# Mutating a nanobody against a Bacteroidota carrier domain-containing protein

The target is a carrier domain-containing protein from Bacteroidota.

Target sequence: MDILNLIYESIDEINLDLESGKQIEKREDAILFGANSNLDSMGLVNLITIVEQKIEDITGEFISIADERAMSMEYNPFSDVSSLKKHVEMLLDENKN

Starting nanobody, numbered sequentially rather than by an antibody scheme: QVQLVESGGGLVQAGGSLTLSCVASGRTDIILLVGWFRQAPGKEREFVAAILWLLGGTNYADSVKGRFTISRDDAKNTVYLQMNSLKPEETAVYYCAANPNLYGYRSDGGYAYWGQGTQVTVSS

Predicted complex (target, then binder):
């Protein structure tokens, strides 16, 4: 599974509903959520839901990205693309147990 | 530009239950994190519980796990703290706080916006 590409495809879907100039760039350091970000709280929920759906479609298993494990990380998994990718990778690795 | 108003505090007997509410208004579109803190007289403000605003993930202080539940009603922009099996040492002012980031979510320094607090008194 190419998790980075999966996140980029999810961003493409979100970008369909965003105004020009508010769209999320498809690069690893792109800001997702935070002060002066292009997503509001509902936009973040929509992005995370799309990522969860794509993972379930590929693996057959639902994985919650925003459960208590997201709060115990040493980084904010919702701040940028690379952080979200790292968190999804960790969740998928734990599910193999 | 986030305003938070707590309610639901009051007097309750030890072993009793109480539900606190925190209504958010203003720029609620930027909130990632809402937390509950409490401060007993003469003590530092301490973390109780937190929730990822619309995402739903939660975390609790060890002292309240299994007795307290944080939850949300997205339609009302409201976060709740259900407190069961209350102890007299949990007498405190309870504060709601919010932040656009989750760094330091267990520390009051991790939150930009604060409510005025609501008093909870647990009698022996």
């Amino acid at each position: 599974m190419d998790i980075l590409n999966l996140i980029y495809e999810s961003i493409d879907e979100i970008n369909l509903d965003l105004e020009s100039g508010k769209q999320i760039e498809k690069r690893e350091d792109a800001i997702l959520f935070g002060a002066n970000s292009n997503l509001d709280s509902m936009g973040l929920v929509n992005l995370i839901t799309i990522v969860e759906q794509k993972i379930e479609d590929i693996t057959g298993e639902f994985i919650s990205i925003a459960d208590e494990r997201a709060m115990s990380m040493e980084y904010n998994p919702f701040s940028d693309v690379s952080s979200l990718k790292k968190h999804v990778e960790m969740l998928l690795d734990e599910n193999k147990n | 530009q986030v305003q938070l108003v707590e309610s639901g505090g009051g007097l309750v007997q030890a072993g009793g239950s109480l539900t606190l509410s925190c209504v958010a208004s203003g720029r609620t579109d930027i909130i990632l994190l809402v937390g509950w803190f409490r401060q007993a007289p003469g003590k530092e403000r301490e973390f109780v519980a937190a929730i990822l605003w619309l995402l739903g993930g939660t975390n609790y202080a060890d002292s309240v796990k299994g007795r307290f539940t944080i939850s949300r009603d997205d339609a009302k922009n409201t976060v709740y703290l259900q407190m069961n099996s209350l102890k007299p040492e949990e007498t405190a002012v309870y504060y709601c706080a919010a932040n656009p980031n989750l760094y330091g979510y267990r520390s009051d320094g991790g939150y930009a916006y604060w409510g005025q607090g609501t008093q909870v008194t647990v009698s022996s």

All structures and outcomes here are computed predictions, with no measurement of binding behind them.

## Trial 1: Y103F and Y105W

With Y103F and Y105W in CDR3, the binder scores level with the parent sequence, which is kept. Phe103 rests against target Tyr75 and Asn76 as the tyrosine did. Trp105 likewise preserves both the packing on target Met71 and the hydrogen bond to its backbone. Neither tyrosine hydroxyl appears essential when similar groups take over.

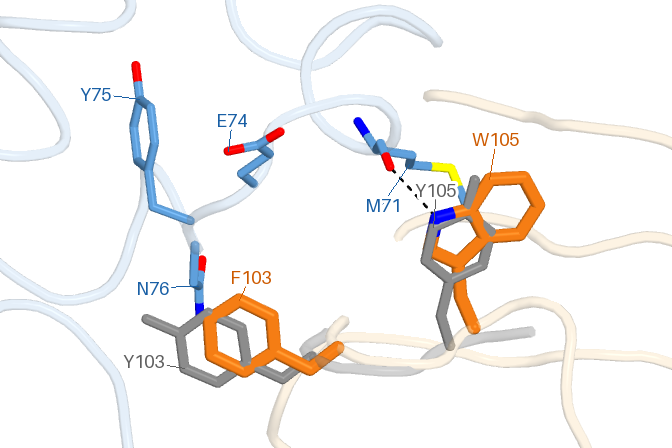
Y103F and Y105W are shown near target Met71, Glu74, Tyr75 and Asn76, with old side chains gray, new ones orange and target residues blue. Dashes in these pictures mark polar contacts in a single prediction; the description keeps to bonds found in a majority of the models.

## Trial 2: L32W, L52V and Y103T

Combining L32W, L52V and Y103T puts the design far below the parent sequence, and no reliable complex is predicted. In the parent, CDR1 Leu32 meets target Phe33 and Phe78, while CDR2 Leu52 meets target Ala66, Met71 and Phe78. Enlarging one leucine and shortening the other may spoil this hydrophobic fit, though removing the ring at binder position 103 could also contribute.

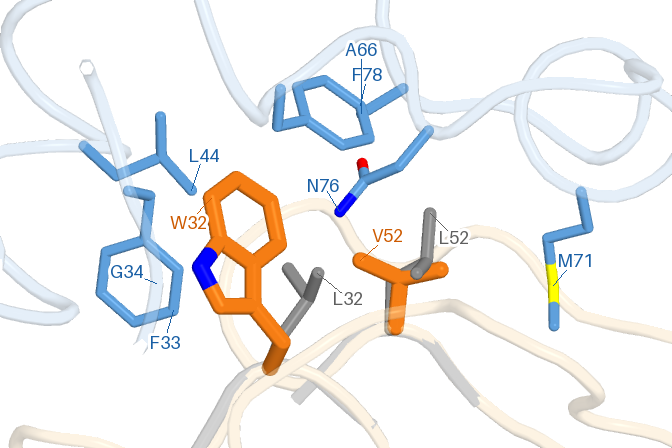
L32W and L52V are overlaid on the earlier pose, near target Phe33, Ala66, Met71 and Phe78.

## Trial 3: L33I

The CDR1 mutation L33I scores above the parent sequence and is carried forward. Both isomers only graze target Met71, so direct contact does not explain the gain. Elsewhere, binder Asn101 gains packing on target Asn76, and binder Tyr103 moves from target Tyr75 and Asn76 to Glu74. Isoleucine branches closer to the backbone and may subtly reposition the neighboring loops.

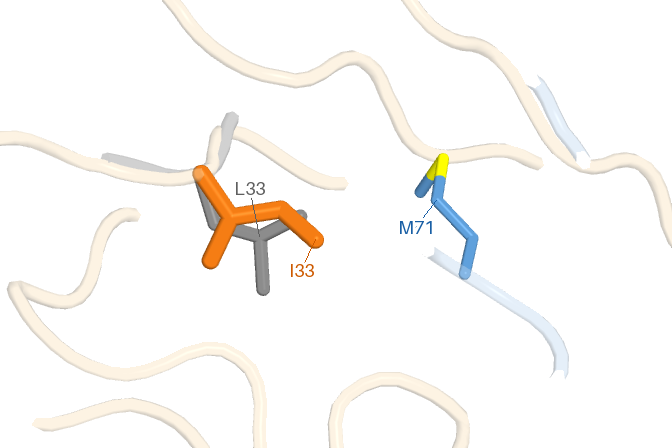
L33I is shown beside target Met71.

## Trial 4: D29G

D29G, in CDR1, scores far below the parent sequence. Asp29 makes backbone-mediated hydrogen bonds with target Ser41, whereas Gly29 lies in a shifted pose and only brushes target Glu68. Binder Asn101 and Tyr103 also lose their packing. Glycine can form the same backbone bonds, so the loss may reflect greater loop flexibility in this particular sequence.

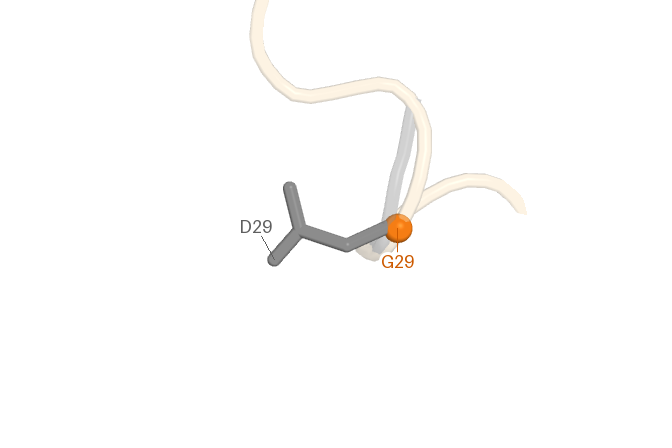
D29G is shown with the old binder overlaid on the new pose, with no target residue near enough to draw.

## Trial 5: I30T and L52F

The pair I30T and L52F falls far below the parent sequence and yields no trustworthy pose. Binder Ile30 has only marginal contact with target Phe33 and Ser41, while Leu52 sits among target Ala66, Met71 and Phe78. Crowding by the phenyl ring is plausible, but the polar threonine cannot be excluded as a cause.

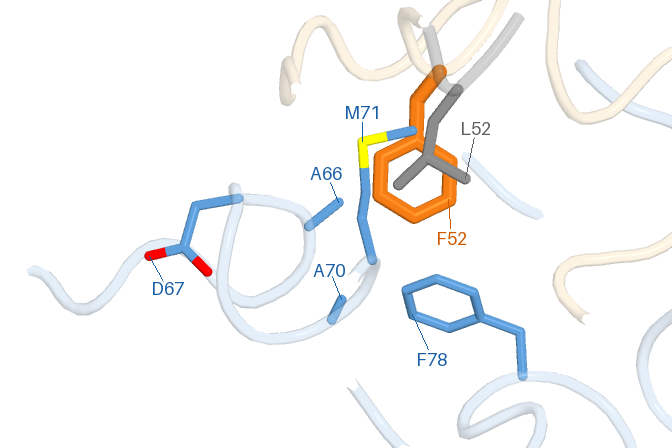
L52F is shown with target Ala66, Asp67, Ala70, Met71 and Phe78.

## Trial 6: L54M and G57F

Mutating CDR2 with L54M and G57F gives a design that scores far below the parent sequence, with its placement uncertain. Binder Leu54 normally lies against the target helix bearing Ser41 and Met42, and Gly57 forms a backbone hydrogen bond with target Ala66. A more flexible methionine or a ring in place of glycine could disturb this close approach.

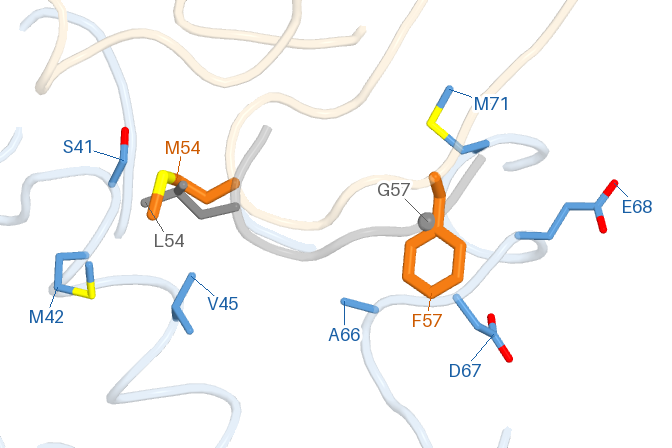
L54M and G57F are shown with target Ser41, Met42, Val45, Ala66 and Met71.

## Trial 7: N101D and Y103S

N101D and Y103S together lift the design above the parent sequence, and both CDR3 mutations are retained. Asp101 keeps the hydrogen bond and packing with target Asn76, and its carboxylate is a suitable acceptor for an amide. Ser103 gives up the packing on target Glu74 and scarcely reaches Asn76. A ring at 103 seems dispensable, although neither mutation alone can be credited.

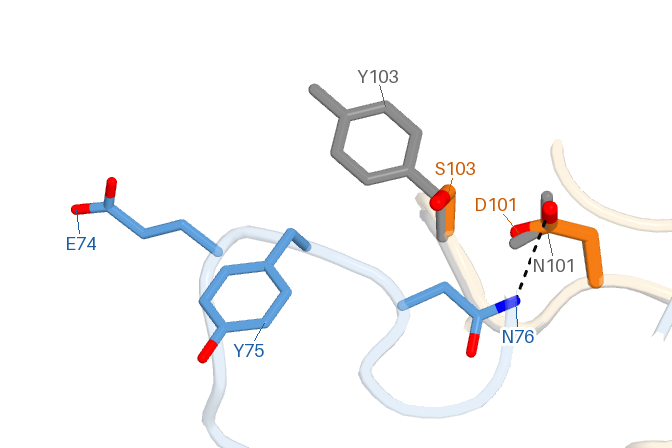
N101D and Y103S are shown near target Glu74, Tyr75 and Asn76.

## Trial 8: D101N and S103F

A variant carrying D101N and S103F scores below the parent sequence. Asn101 still hydrogen-bonds to target Asn76 but no longer packs against it, and Phe103 hardly reaches target Glu74. Binder Pro100 loses contact with target Ala35, while binder Asn59 gains a hydrogen bond to target Glu68. As in trial 7, aspartate with serine outperforms asparagine with an aromatic residue.

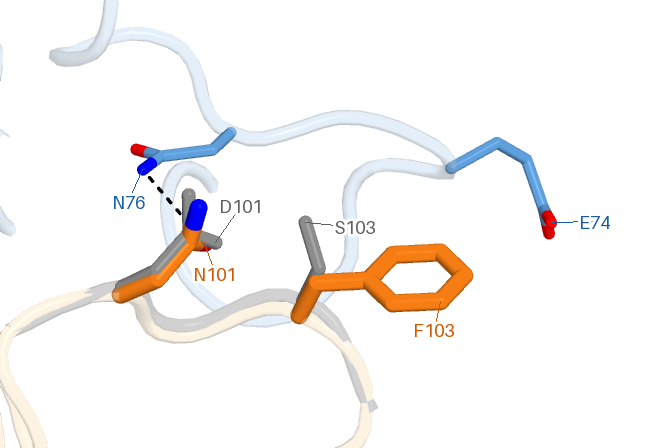
D101N and S103F are shown near target Glu74 and Asn76.

## Trial 9: T28S, D29Y and G57N

T28S, D29Y and G57N leave the binder far below the parent sequence, without a dependable pose. Binder Thr28 is peripheral, but Asp29 and Gly57 supply backbone hydrogen bonds to target Ser41 and Ala66, respectively. Larger side chains at these positions may interfere with the backbone geometry those bonds require.

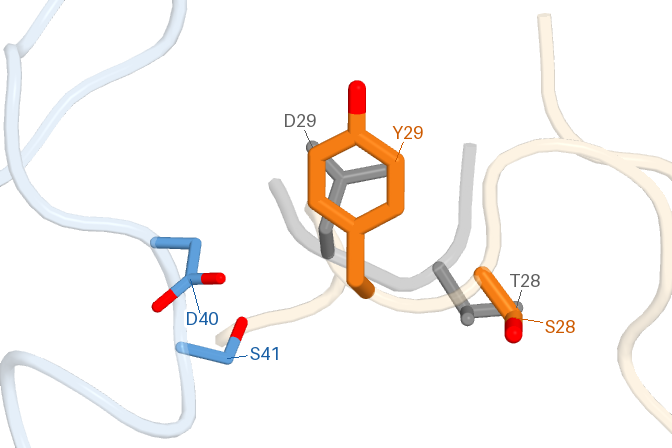
D29Y and T28S are overlaid on the earlier pose beside target Asp40 and Ser41.

## Trial 10: A50E and L52F

With A50E and L52F in CDR2, the design lands far below the parent sequence. Glu50 presses on target Met71, which alanine only grazed, and Phe52 adds target Ala70 to the leucine's partners. Meanwhile, binder Asn59, Pro100 and Asp101 lose their packing. The added bulk may displace these residues, and a charge beside methionine may be costly to bury.

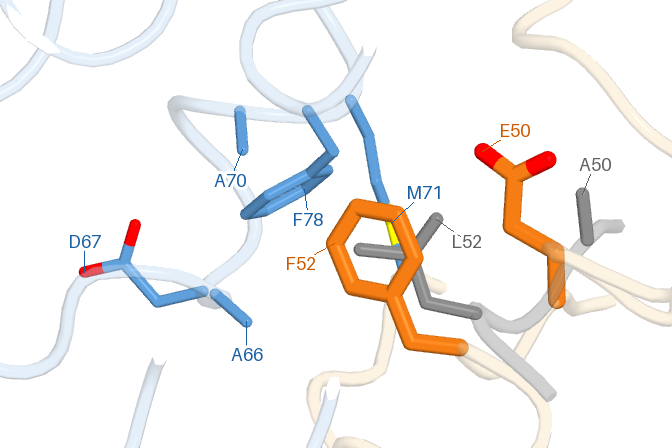
L52F and A50E are shown with target Ala66, Asp67, Ala70, Met71 and Phe78.

## Trial 11: D29G, N59L and Y105P

The combination of D29G, N59L and Y105P scores above the parent sequence and replaces it. This time Gly29 preserves the hydrogen bonds to target Ser41. In CDR2, Leu59 packs against target Glu68 as well as Met71. In CDR3, Pro105 stays against Met71 but gives up the hydrogen bond to its backbone. Binder Asp101 loses its contacts with target Asn76, and Leu102 loses target Pro77.

Nonpolar side chains around Met71 may outweigh these losses, although the mutations are not separated. The contrast with trial 4 shows that Gly29 is tolerated in one background and not in another.

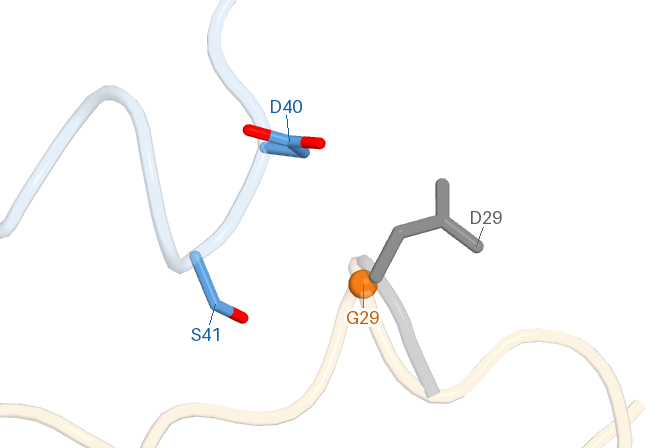
D29G is shown beside target Asp40 and Ser41.

## Trial 12: G56S and L102R

Introducing G56S and L102R drops the design far below the parent sequence. Ser56, like the glycine, only skims target Ala66. Arg102 exchanges the leucine's packing on target Asn76 and Phe78 for a backbone hydrogen bond with Asn76 and a salt bridge with Asp80. The pose shifts, and binder Leu55 loses target Leu44, Ile48 and Phe78. The new contacts, including a salt bridge from binder Lys65 to target Glu68, apparently cannot replace that hydrophobic packing.

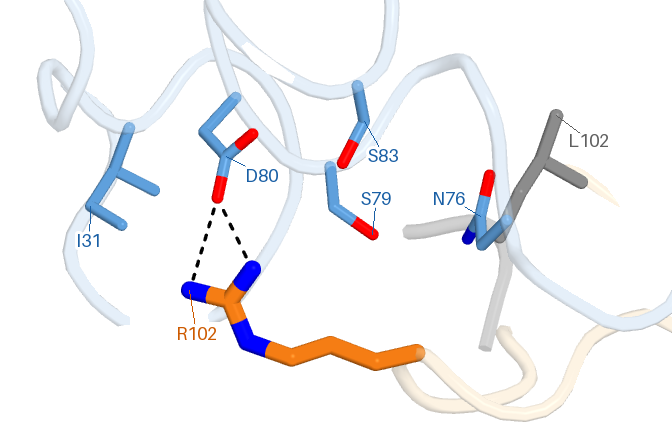
L102R is shown near target Asn76, Ser79 and Asp80, with the old binder overlaid on the new pose.

## Trial 13: T28K, L54F and P105I

The triple mutant T28K, L54F and P105I scores far below the parent sequence. Lys28 remains at the fringe of target Ser41, Phe54 reaches target Val45 in addition to Ser41 and Met42, and Ile105 keeps the packing on target Met71. Binder Ile33 loses its packing on Met71, while Asp101 regains its hydrogen bond to target Asn76. These modest changes do not explain so large a drop.

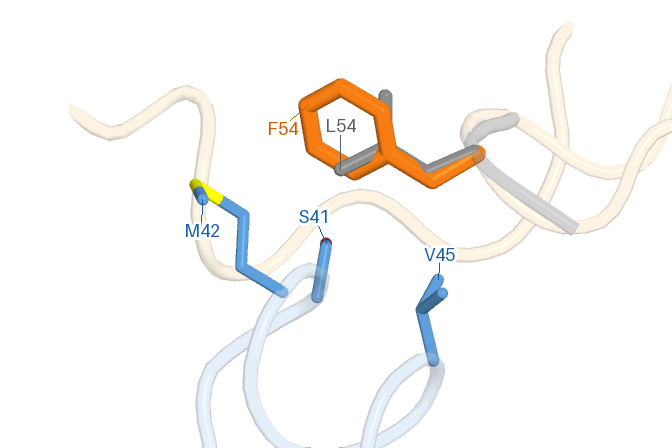
L54F is shown with target Ser41, Met42 and Val45.

## Trial 14: G57F

On its own, G57F scores far below the parent sequence. The ring spreads over target Ala66, Asp67, Glu68 and Met71, but the backbone hydrogen bond to Ala66 disappears. Binder Leu52 loses target Ala66 and Phe78, and Leu55 loses target Leu44, although Asp101 regains contact with target Asn76. Glycine probably lets CDR2 sit close to the target, consistent with trials 6 and 9.

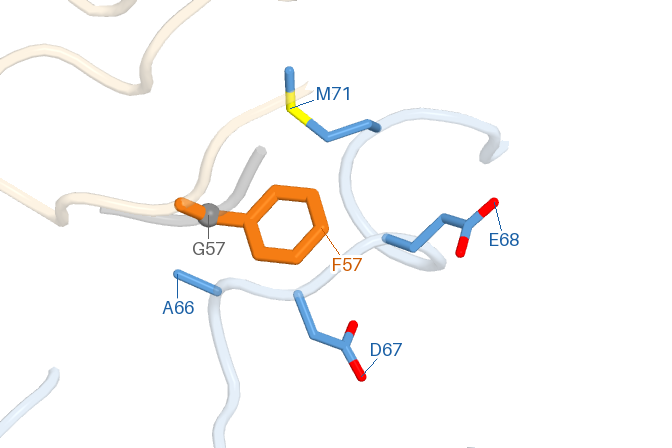
G57F is shown with target Ala66, Asp67, Glu68 and Met71.

## Trial 15: I30F

I30F, in CDR1, scores about even with the parent sequence and is not adopted. Where isoleucine lightly touches target Phe33 and Ser41, phenylalanine packs on target Asp40. Binder Asp101 also recovers its hydrogen bond to target Asn76. This edge position appears to have room for a ring but little to gain from one.

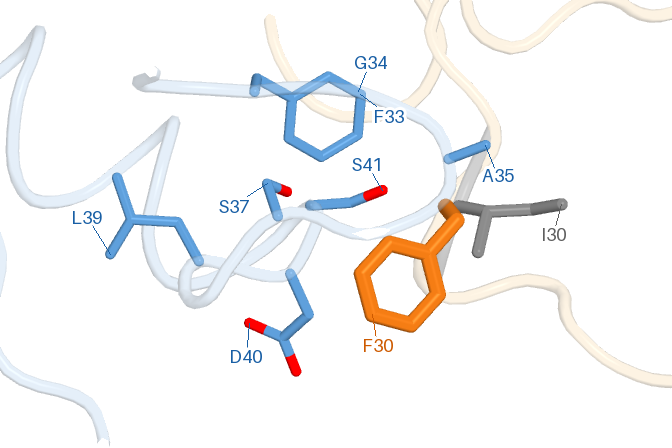
I30F is shown near target Phe33, Leu39, Asp40 and Ser41.

## Trial 16: L32Y

The single mutation L32Y sends the design far below the parent sequence, and no convincing pose emerges. Binder Leu32 fits against target Phe33 and Phe78, where tyrosine would introduce a rigid ring and a hydroxyl. Together with the tryptophan variant in trial 2, this suggests that the site cannot accommodate a large aromatic side chain.

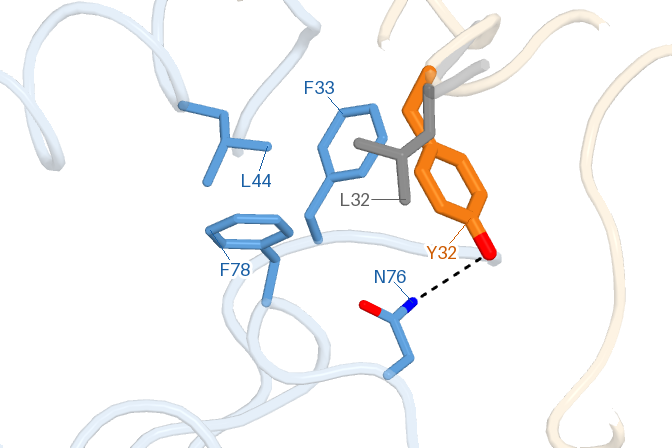
L32Y is shown with target Phe33, Leu44, Asn76 and Phe78.

## The final design

The best design comes from trial 11 and carries D29G, L33I, N59L, N101D, Y103S and Y105P. It scores far above the starting nanobody, and its interface is predicted with confidence.

Final sequence: QVQLVESGGGLVQAGGSLTLSCVASGRTGIILIVGWFRQAPGKEREFVAAILWLLGGTLYADSVKGRFTISRDDAKNTVYLQMNSLKPEETAVYYCAANPDLSGPRSDGGYAYWGQGTQVTVSS

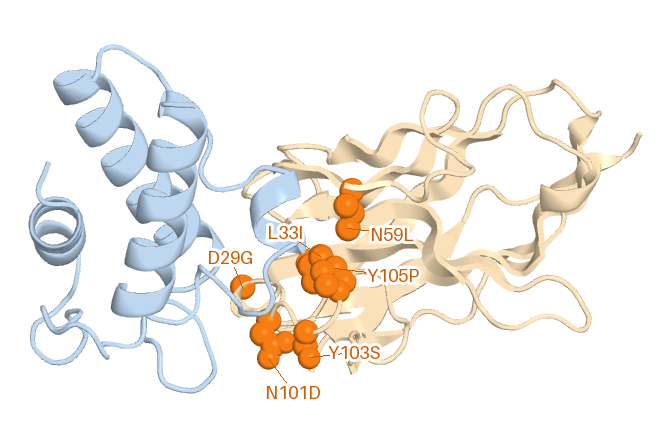
The final complex has the target in pale blue, the binder in pale orange and side chains that differ from the start as orange spheres.

## What this target wants from a binder

The predictions favor medium-sized aliphatic side chains against the target's hydrophobic surface. Binder Leu32, Leu52, Leu55 and Leu102 surround target Phe78, with Leu55 also reaching Leu44, Val45 and Ile48, while binder Leu54 covers target Ser41 and Met42. Target Met71 is met by binder Ile33, Leu52, Leu59 and Pro105.

The main polar anchors use the binder's backbone: positions 29 and 31 bond to target Ser41, and Gly57 bonds to target Ala66. Position 29 takes aspartate or, in the right background, glycine. Asp101 with Ser103 is favored over asparagine with an aromatic residue, although neither is a principal contact in the final model.

The predictions most directly disfavor tyrosine at binder position 32 and phenylalanine at 57. Rings at 52 or 54 and charges at 50 or 102 also warrant caution, though they are tested only alongside other mutations. Extra contacts appear to be worth little when they disturb the leucine packing or the backbone hydrogen bonds.